Antibody Fv variants against a carboxypeptidase regulatory-like domain

The target is a bacterial carboxypeptidase regulatory-like domain-containing protein: MSTLLQQAPFFLLLLLFWQSPALGLTLSGVVIDDEETVAGVEIMLTDASNNVVLDSLYTNRKGAFRFSVKPGIFNIGAFKDEYAVNWSRGVAVKDTDISIRIEFTPKAFAEDPLSVSDDCE

The starting Fv, numbered sequentially along each chain: VH: QVQLQQSGPRLVRPSQTLSLTCAISGDSITARSYTWNWIRQSPSRGLEWLGYTLYSPEWNNDYAVSVKSRITVNPDTSRNQFTLQLNSVTPEDTALYYCARRQGAFGFGYWGQGTLVTVSS VL: QSALTQPASVSGSPGQSITISCTGTSSDIGKYNFVSWYQQHPDKAPKVLLYYVNNRASGVSSRFSGSKSGNTASLTISGLQAEDQADYHCSSVARSTPVVFGGGTKLTVL

Folding the sequences together gives this model.
Amino acid sequence: MSTLLQQAPFFLLLLLFWQSPALGLTLSGVVIDDEETVAGVEIMLTDASNNVVLDSLYTNRKGAFRFSVKPGIFNIGAFKDEYAVNWSRGVAVKDTDISIRIEFTPKAFAEDPLSVSDDCE
Amino acid sequence: QVQLQQSGPRLVRPSQTLSLTCAISGDSITARSYTWNWIRQSPSRGLEWLGYTLYSPEWNNDYAVSVKSRITVNPDTSRNQFTLQLNSVTPEDTALYYCARRQGAFGFGYWGQGTLVTVSS
Amino acid sequence: QSALTQPASVSGSPGQSITISCTGTSSDIGKYNFVSWYQQHPDKAPKVLLYYVNNRASGVSSRFSGSKSGNTASLTISGLQAEDQADYHCSSVARSTPVVFGGGTKLTVL
Repeated sequence: MSTLLQQAPFFLLLLLFWQSPALGLTLSGVVIDDEETVAGVEIMLTDASNNVVLDSLYTNRKGAFRFSVKPGIFNIGAFKDEYAVNWSRGVAVKDTDISIRIEFTPKAFAEDPLSVSDDCE
Repeated sequence: QVQLQQSGPRLVRPSQTLSLTCAISGDSITARSYTWNWIRQSPSRGLEWLGYTLYSPEWNNDYAVSVKSRITVNPDTSRNQFTLQLNSVTPEDTALYYCARRQGAFGFGYWGQGTLVTVSS
Repeated sequence: QSALTQPASVSGSPGQSITISCTGTSSDIGKYNFVSWYQQHPDKAPKVLLYYVNNRASGVSSRFSGSKSGNTASLTISGLQAEDQADYHCSSVARSTPVVFGGGTKLTVL
């Protein structure tokens, strides 16, 4: 039997051991105002304490956003001038991708315009 | 490393169009949903935001009220750059012009070197 | 549109702490924590120091800290050093604009 045939299986196993694991999990969602998606919303990802900004981006034309994260617990803030500040707190990403839905409320309908600010307590 | 390099004329006559270019290296203008901004600085007004173009993943623009009727910010994906056009300039448009990238809550992390533009006859 | 109000100048001696204020309204600083601070040395572009009130940009010394109360944000520089002599600008998201800047503060190190 050829030495090359024995090396091929070993080489394939070495390639498998050298590959890095895939990047983290996906935390995604959509921003909705009464069945309509909202584009251009600033979405901020923080740690569970709400003190550390981990990432920030804007929703696309379909109101969608996407973060690549490691397993953990996160807070997600959604901000646009016409709308009340929205916080989705305690979003747990363990071993599967997570998708959430953020319901935006226009400022005119907010019960207390300052009750839910950027502060997360 | 991300770098913003500015170019354009340093002297513009009143009533003409001021045109500046910001070339991006070390990243793609479409890599993430960033705002690509123009900001100017003068002794009398300090730093003044003028406008941006936003990739999300279509291009949207927003402009400061003070210049909204005269300004255009254009992305150019093929050259990995974006431009400022400011029409009908007056001596009050004399300023140090910066381009800058904003990533939401992280603020303006990358700035061009600045271009001093003088508007005079 | 609305300008944020900063003192025109402040001064301090090496080793001291100084605070620079940035006062806005309930439509900007009072509403959002999108407060950033920029340092600008002569003939240089601004450089971000702090964002989201008190998050430090990469490589920024822990001598720089930020806070916010009501409509006023503050930058504190502890252990003042000669290289801290610069202009300092605050910024916030505002009602009709994605960003408004303060007028700037000239810090002199005596």

Every structure and outcome here is a computed prediction, not a laboratory measurement.

Q: Is heavy Phe106→Gly, in CDR-H3, likely to harm binding?

A: Yes, it is likely harmful. Glycine removes an aromatic ring and may loosen the loop, but neither sequence docks reliably, so contacts cannot explain the result.

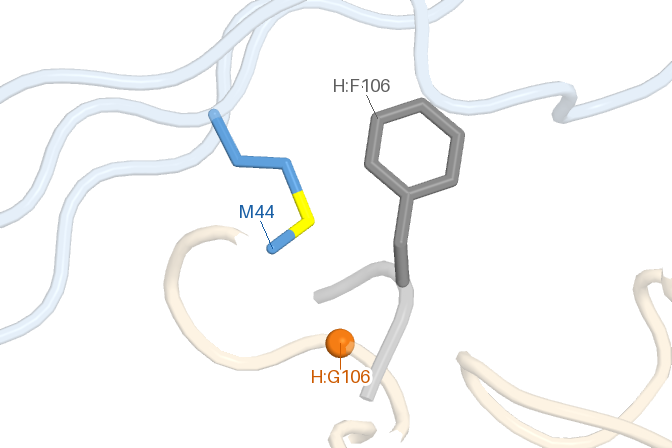
Heavy Phe106→Gly near target Met44, with the parent overlaid on the candidate's pose (old side chain gray, new orange, target blue). These views use one predicted model apiece and draw its polar contacts as dashes; the text follows the consensus of the predictions, so the two can differ.

Q: Is the light Tyr52→Asn candidate predicted to be the better binder?

A: No, it is predicted worse. CDR-L2 trades a broad ring for a small amide, again with no dependable pose to interpret.

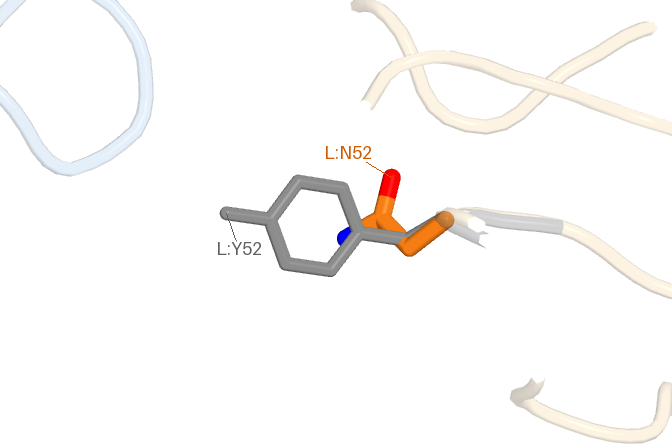
Light Tyr52→Asn, with the parent overlaid on the candidate's pose and no target residue close enough to draw.

Q: Is heavy Pro57→Asp, in CDR-H2, expected to be favourable or unfavourable for binding?

A: Strongly favourable, in the prediction. A defined pose appears, with heavy Asp57 against target Asn60 and Arg61 and hydrogen-bonded to the latter's backbone. Proline's side chain cannot make that bond, which may explain the gain. This candidate becomes the parent sequence.

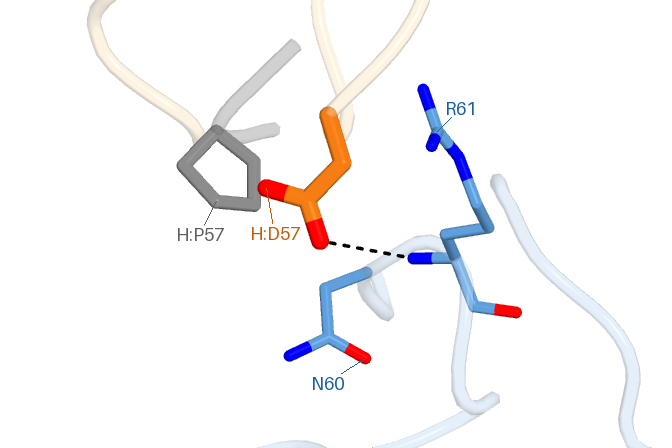
Heavy Pro57→Asp beside target Asn60 and Arg61.

Q: Does light Tyr52→Ser sacrifice predicted binding strength?

A: Yes, a great deal. The tyrosine rests on target Met44 and Val53, whereas the serine candidate has no settled pose. This hydrophobic patch seems to need a large side chain, consistent with the asparagine result.

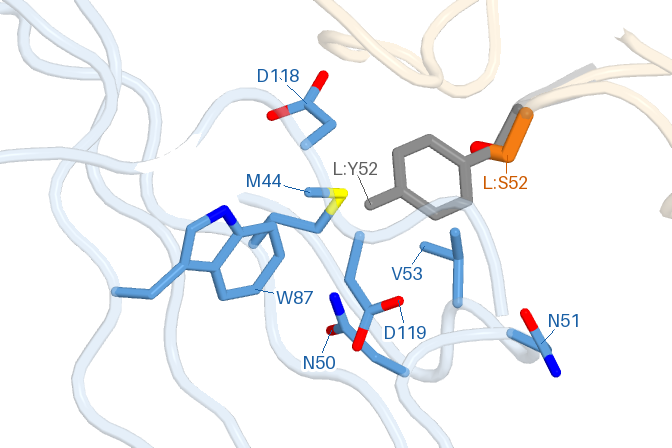
Light Tyr52→Ser overlaid on the parent's pose, near target residues including Met44, Asn51 and Val53.

Q: Is heavy Phe106→Leu likely to harm binding?

A: Yes, it is likely very harmful. Phenylalanine lies against target Val53, Asp55 and Ser56; with leucine, docking becomes uncertain. As glycine also fares worse, the ring's size and flatness probably matter beyond hydrophobicity alone.

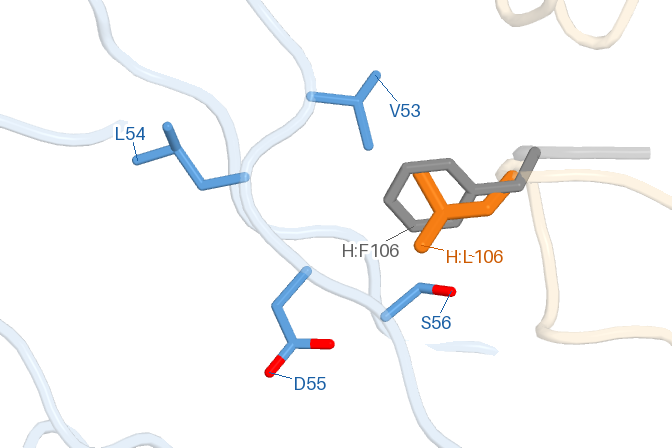
Heavy Phe106→Leu beside target Val53, Leu54, Asp55 and Ser56.

Q: Is the heavy Asn60→Asp candidate predicted to bind better?

A: Yes, it is predicted far better and becomes the parent sequence. Neither residue at this CDR-H2 position steadily touches the target, so direct contacts do not explain it. Elsewhere, light Lys31 and Tyr32 gain hydrogen bonds to the backbone of target Glu82, and light Tyr32 to that of target Tyr83. A close approach of like charges between heavy Asp62 and target Asp81 disappears, as does light Asn33's contact with target Cys120. The benefit may be indirect.

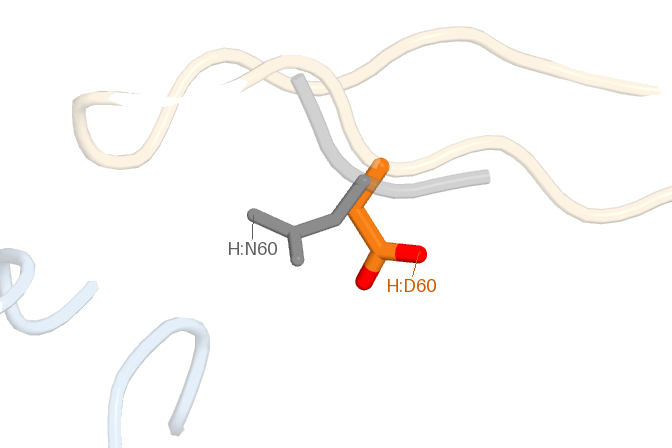
Heavy Asn60→Asp, with no target residue close enough to draw.

Q: Is heavy Ala105→Phe, in CDR-H3, modelled as favourable or unfavourable?

A: Strongly unfavourable. Alanine fits against target Met44 and Val53. Phenylalanine touches target Glu42, Met44 and Phe79, but heavy Arg32 and Ser33 lose contacts with target Leu57, Tyr58 and Asn60. The bulk probably shifts CDR-H1 off that strand, outweighing the new contacts.

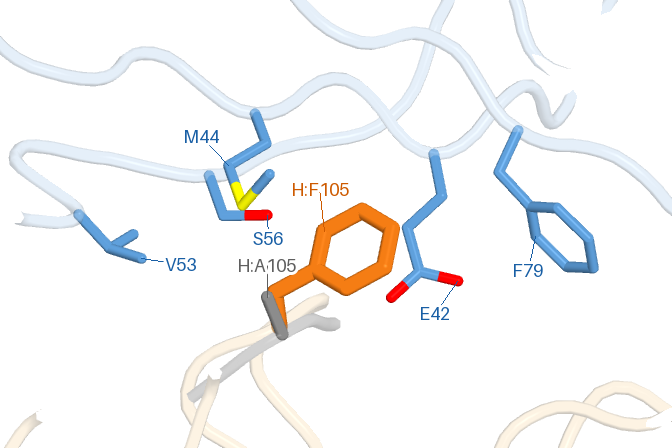
Heavy Ala105→Phe among target Glu42, Met44, Val53, Ser56 and Phe79.

Q: Does heavy Gly104→Ala, in CDR-H3, sacrifice predicted binding strength?

A: Yes, severely. Glycine only grazes target Glu42, Ser56 and Tyr58, while alanine presses against them. However, heavy Gln103 loses its hydrogen bond to target Asp55, and CDR-H1 loses packing. Even a methyl group may be too much here.

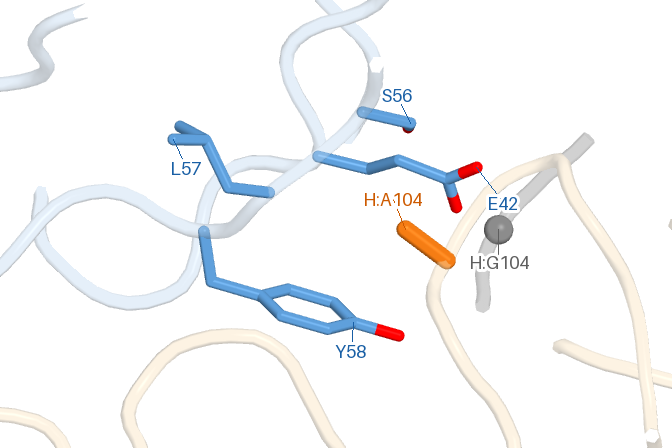
Heavy Gly104→Ala beside target Glu42, Ser56, Leu57 and Tyr58.

Q: Is light Asn55→Lys, in CDR-L2, likely to harm binding?

A: Yes, it is likely very harmful. Asparagine hydrogen-bonds to the backbone of target Asn51 and Val53, and the lysine candidate cannot be placed reliably. A short amide that both donates and accepts hydrogen bonds probably suits exposed backbone better.

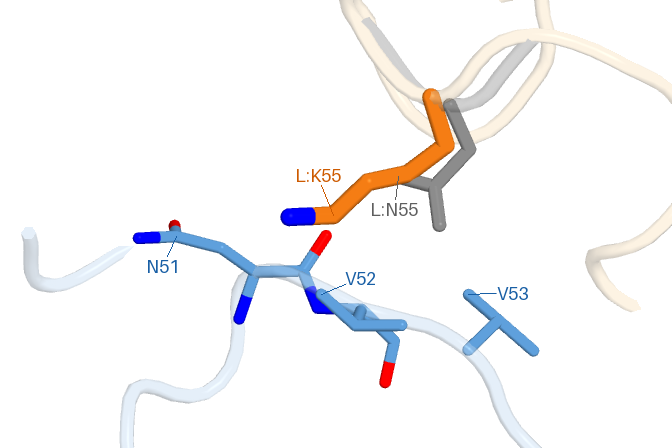
Light Asn55→Lys overlaid on the parent's pose, beside target Asn51, Val52 and Val53.

Q: Is the heavy Thr35→Val candidate predicted to be the better binder?

A: No, it is predicted far worse. This CDR-H1 threonine meets target Tyr58, and valine leaves the pose unresolved. Their similar size suggests the hydroxyl matters, though the contacts do not show how.

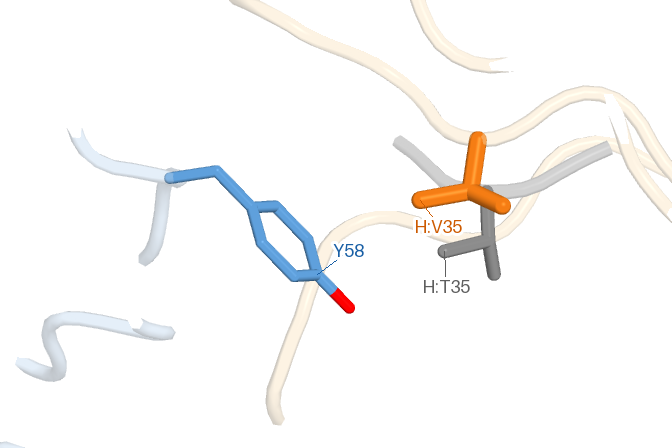
Heavy Thr35→Val beside target Tyr58.

Q: Is light Val93→Arg, in CDR-L3, expected to be favourable or unfavourable?

A: Favourable, and this candidate becomes the parent sequence. Arginine keeps valine's contact with target Phe79 and adds salt bridges to target Glu42 and Asp81. Heavy Arg102 also pairs with target Glu42. Matching this acidic patch appears to outweigh lost hydrogen bonds to target Glu42 and Glu82, and heavy Asp62's return near target Asp81.

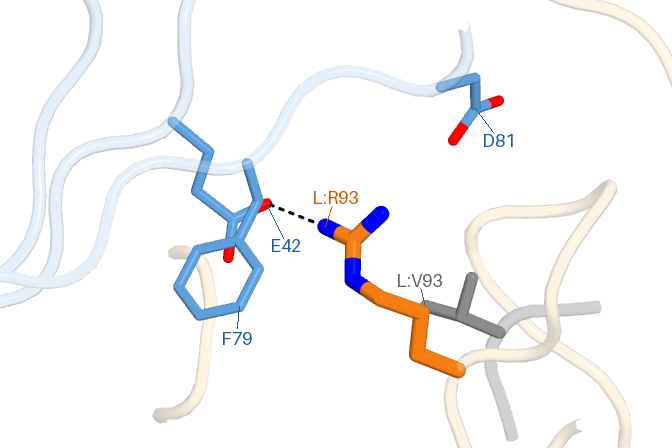
Light Val93→Arg beside target Glu42, Phe79 and Asp81.

Q: Does light Asn55→Lys sacrifice predicted binding strength in this new parent sequence?

A: Yes, predicted strength falls. Lysine keeps the hydrogen bond to target Asn51 and touches target Val52, but loses the bond to target Val53, which also loses contact with light Tyr51. The amide again seems the better fit.

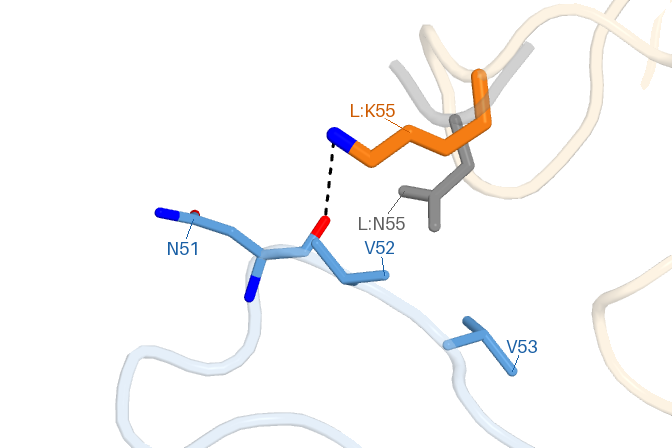
Light Asn55→Lys beside target Asn51, Val52 and Val53.

Q: Is light Phe34→His, in CDR-L1, likely to harm binding?

A: No, it is likely neutral. Both rings contact target Phe79, and histidine exchanges packing against target Met44 for a hydrogen bond to target Glu42. The trade appears even, and the parent sequence stays.

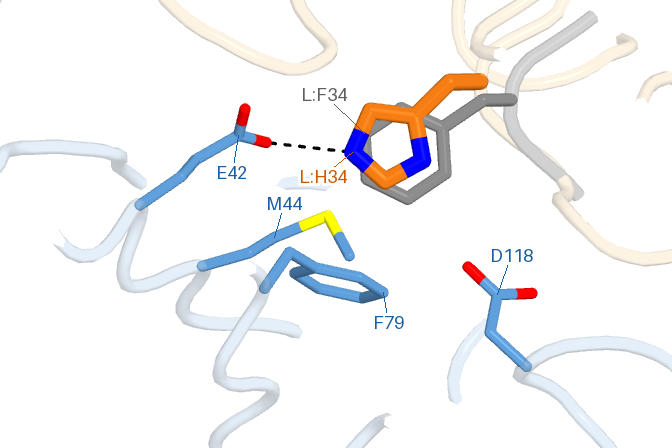
Light Phe34→His among target Glu42, Met44, Phe79 and Asp118.

Q: Is the heavy Ser33→Val candidate predicted to bind better?

A: No, it is predicted comparable and is not kept. The CDR-H1 serine sits against target Leu57, while valine only skims target Ser56, Leu57 and Tyr58. Losses elsewhere, including light Arg93's bridge to target Asp81, carry no evident cost.

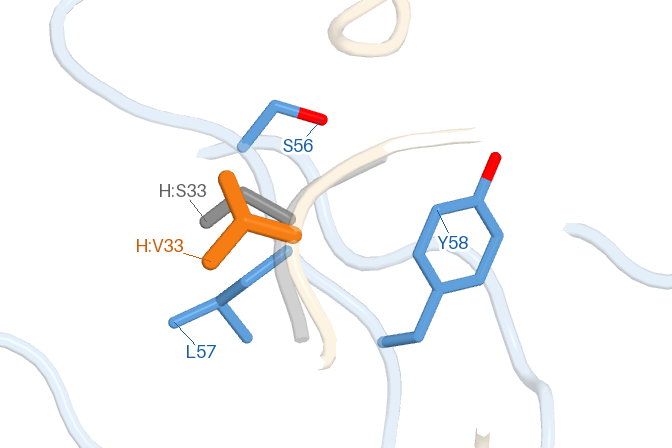
Heavy Ser33→Val beside target Ser56, Leu57 and Tyr58.

Q: Is light Gly30→Asp, in CDR-L1, modelled as favourable or unfavourable?

A: Neither; it looks neutral. Glycine just brushes target Ser117, and aspartate makes no lasting contact, suggesting a peripheral position. The replacement is not carried forward.

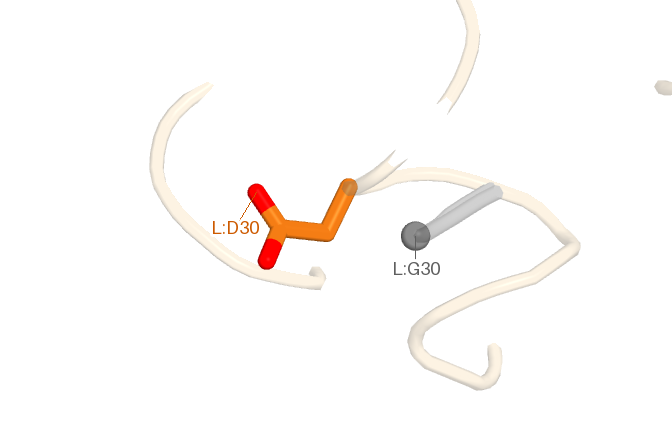
Light Gly30→Asp, with no target residue close enough to draw.

Q: Does heavy Arg32→Lys, in CDR-H1, sacrifice predicted binding strength?

A: No, predicted strength is preserved. Both residues hydrogen-bond to target Tyr58 backbone to backbone, which probably explains the tolerance. Lysine also touches target Asn60 without clear benefit, so the parent sequence stays.

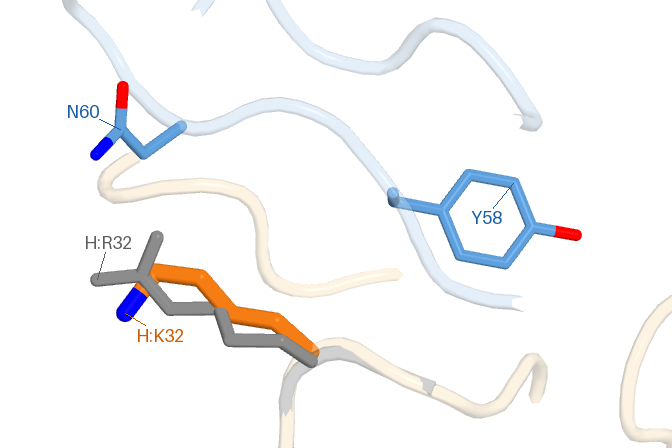
Heavy Arg32→Lys beside target Tyr58 and Asn60.

The best design overall carries heavy Pro57→Asp + heavy Asn60→Asp + light Val93→Arg. Its interface is confidently modelled, and it is predicted to bind far better than the starting Fv.

Its sequence: VH: QVQLQQSGPRLVRPSQTLSLTCAISGDSITARSYTWNWIRQSPSRGLEWLGYTLYSDEWDNDYAVSVKSRITVNPDTSRNQFTLQLNSVTPEDTALYYCARRQGAFGFGYWGQGTLVTVSS VL: QSALTQPASVSGSPGQSITISCTGTSSDIGKYNFVSWYQQHPDKAPKVLLYYVNNRASGVSSRFSGSKSGNTASLTISGLQAEDQADYHCSSRARSTPVVFGGGTKLTVL

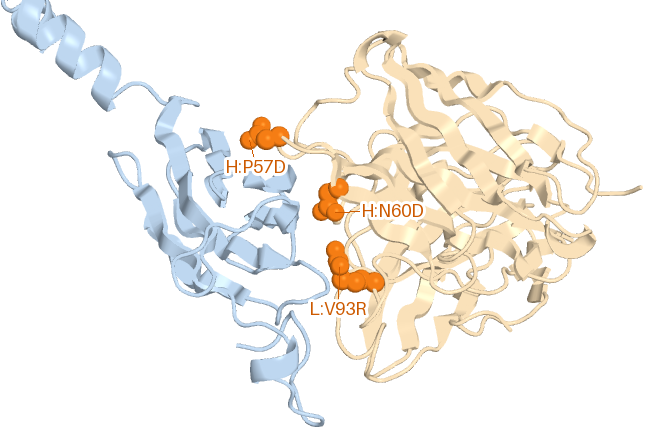
The whole final complex, with the target pale blue, the binder pale orange and side chains that differ from the start as orange spheres.

Against this target, the predictions favour aspartate at heavy 57, beside target Asn60 and Arg61, and arginine at light 93, reaching target Glu42 and Asp81. They also favour aspartate at heavy 60, which pairs with target Lys80 in the final model, although that bridge is not seen when the replacement first enters. Around target Val53, they prefer the aromatic rings of heavy Phe106 and light Tyr52, with light Asn55's amide bonding to the target backbone. Near target Tyr58, they prefer threonine to valine at heavy 35.

The predictions disfavour shrinking those rings, putting lysine at light 55, or enlarging heavy Gly104 or Ala105, where added local contact comes with losses elsewhere. Light 30 and 34 and heavy 32 and 33 tolerate the replacements tried, without a predicted gain.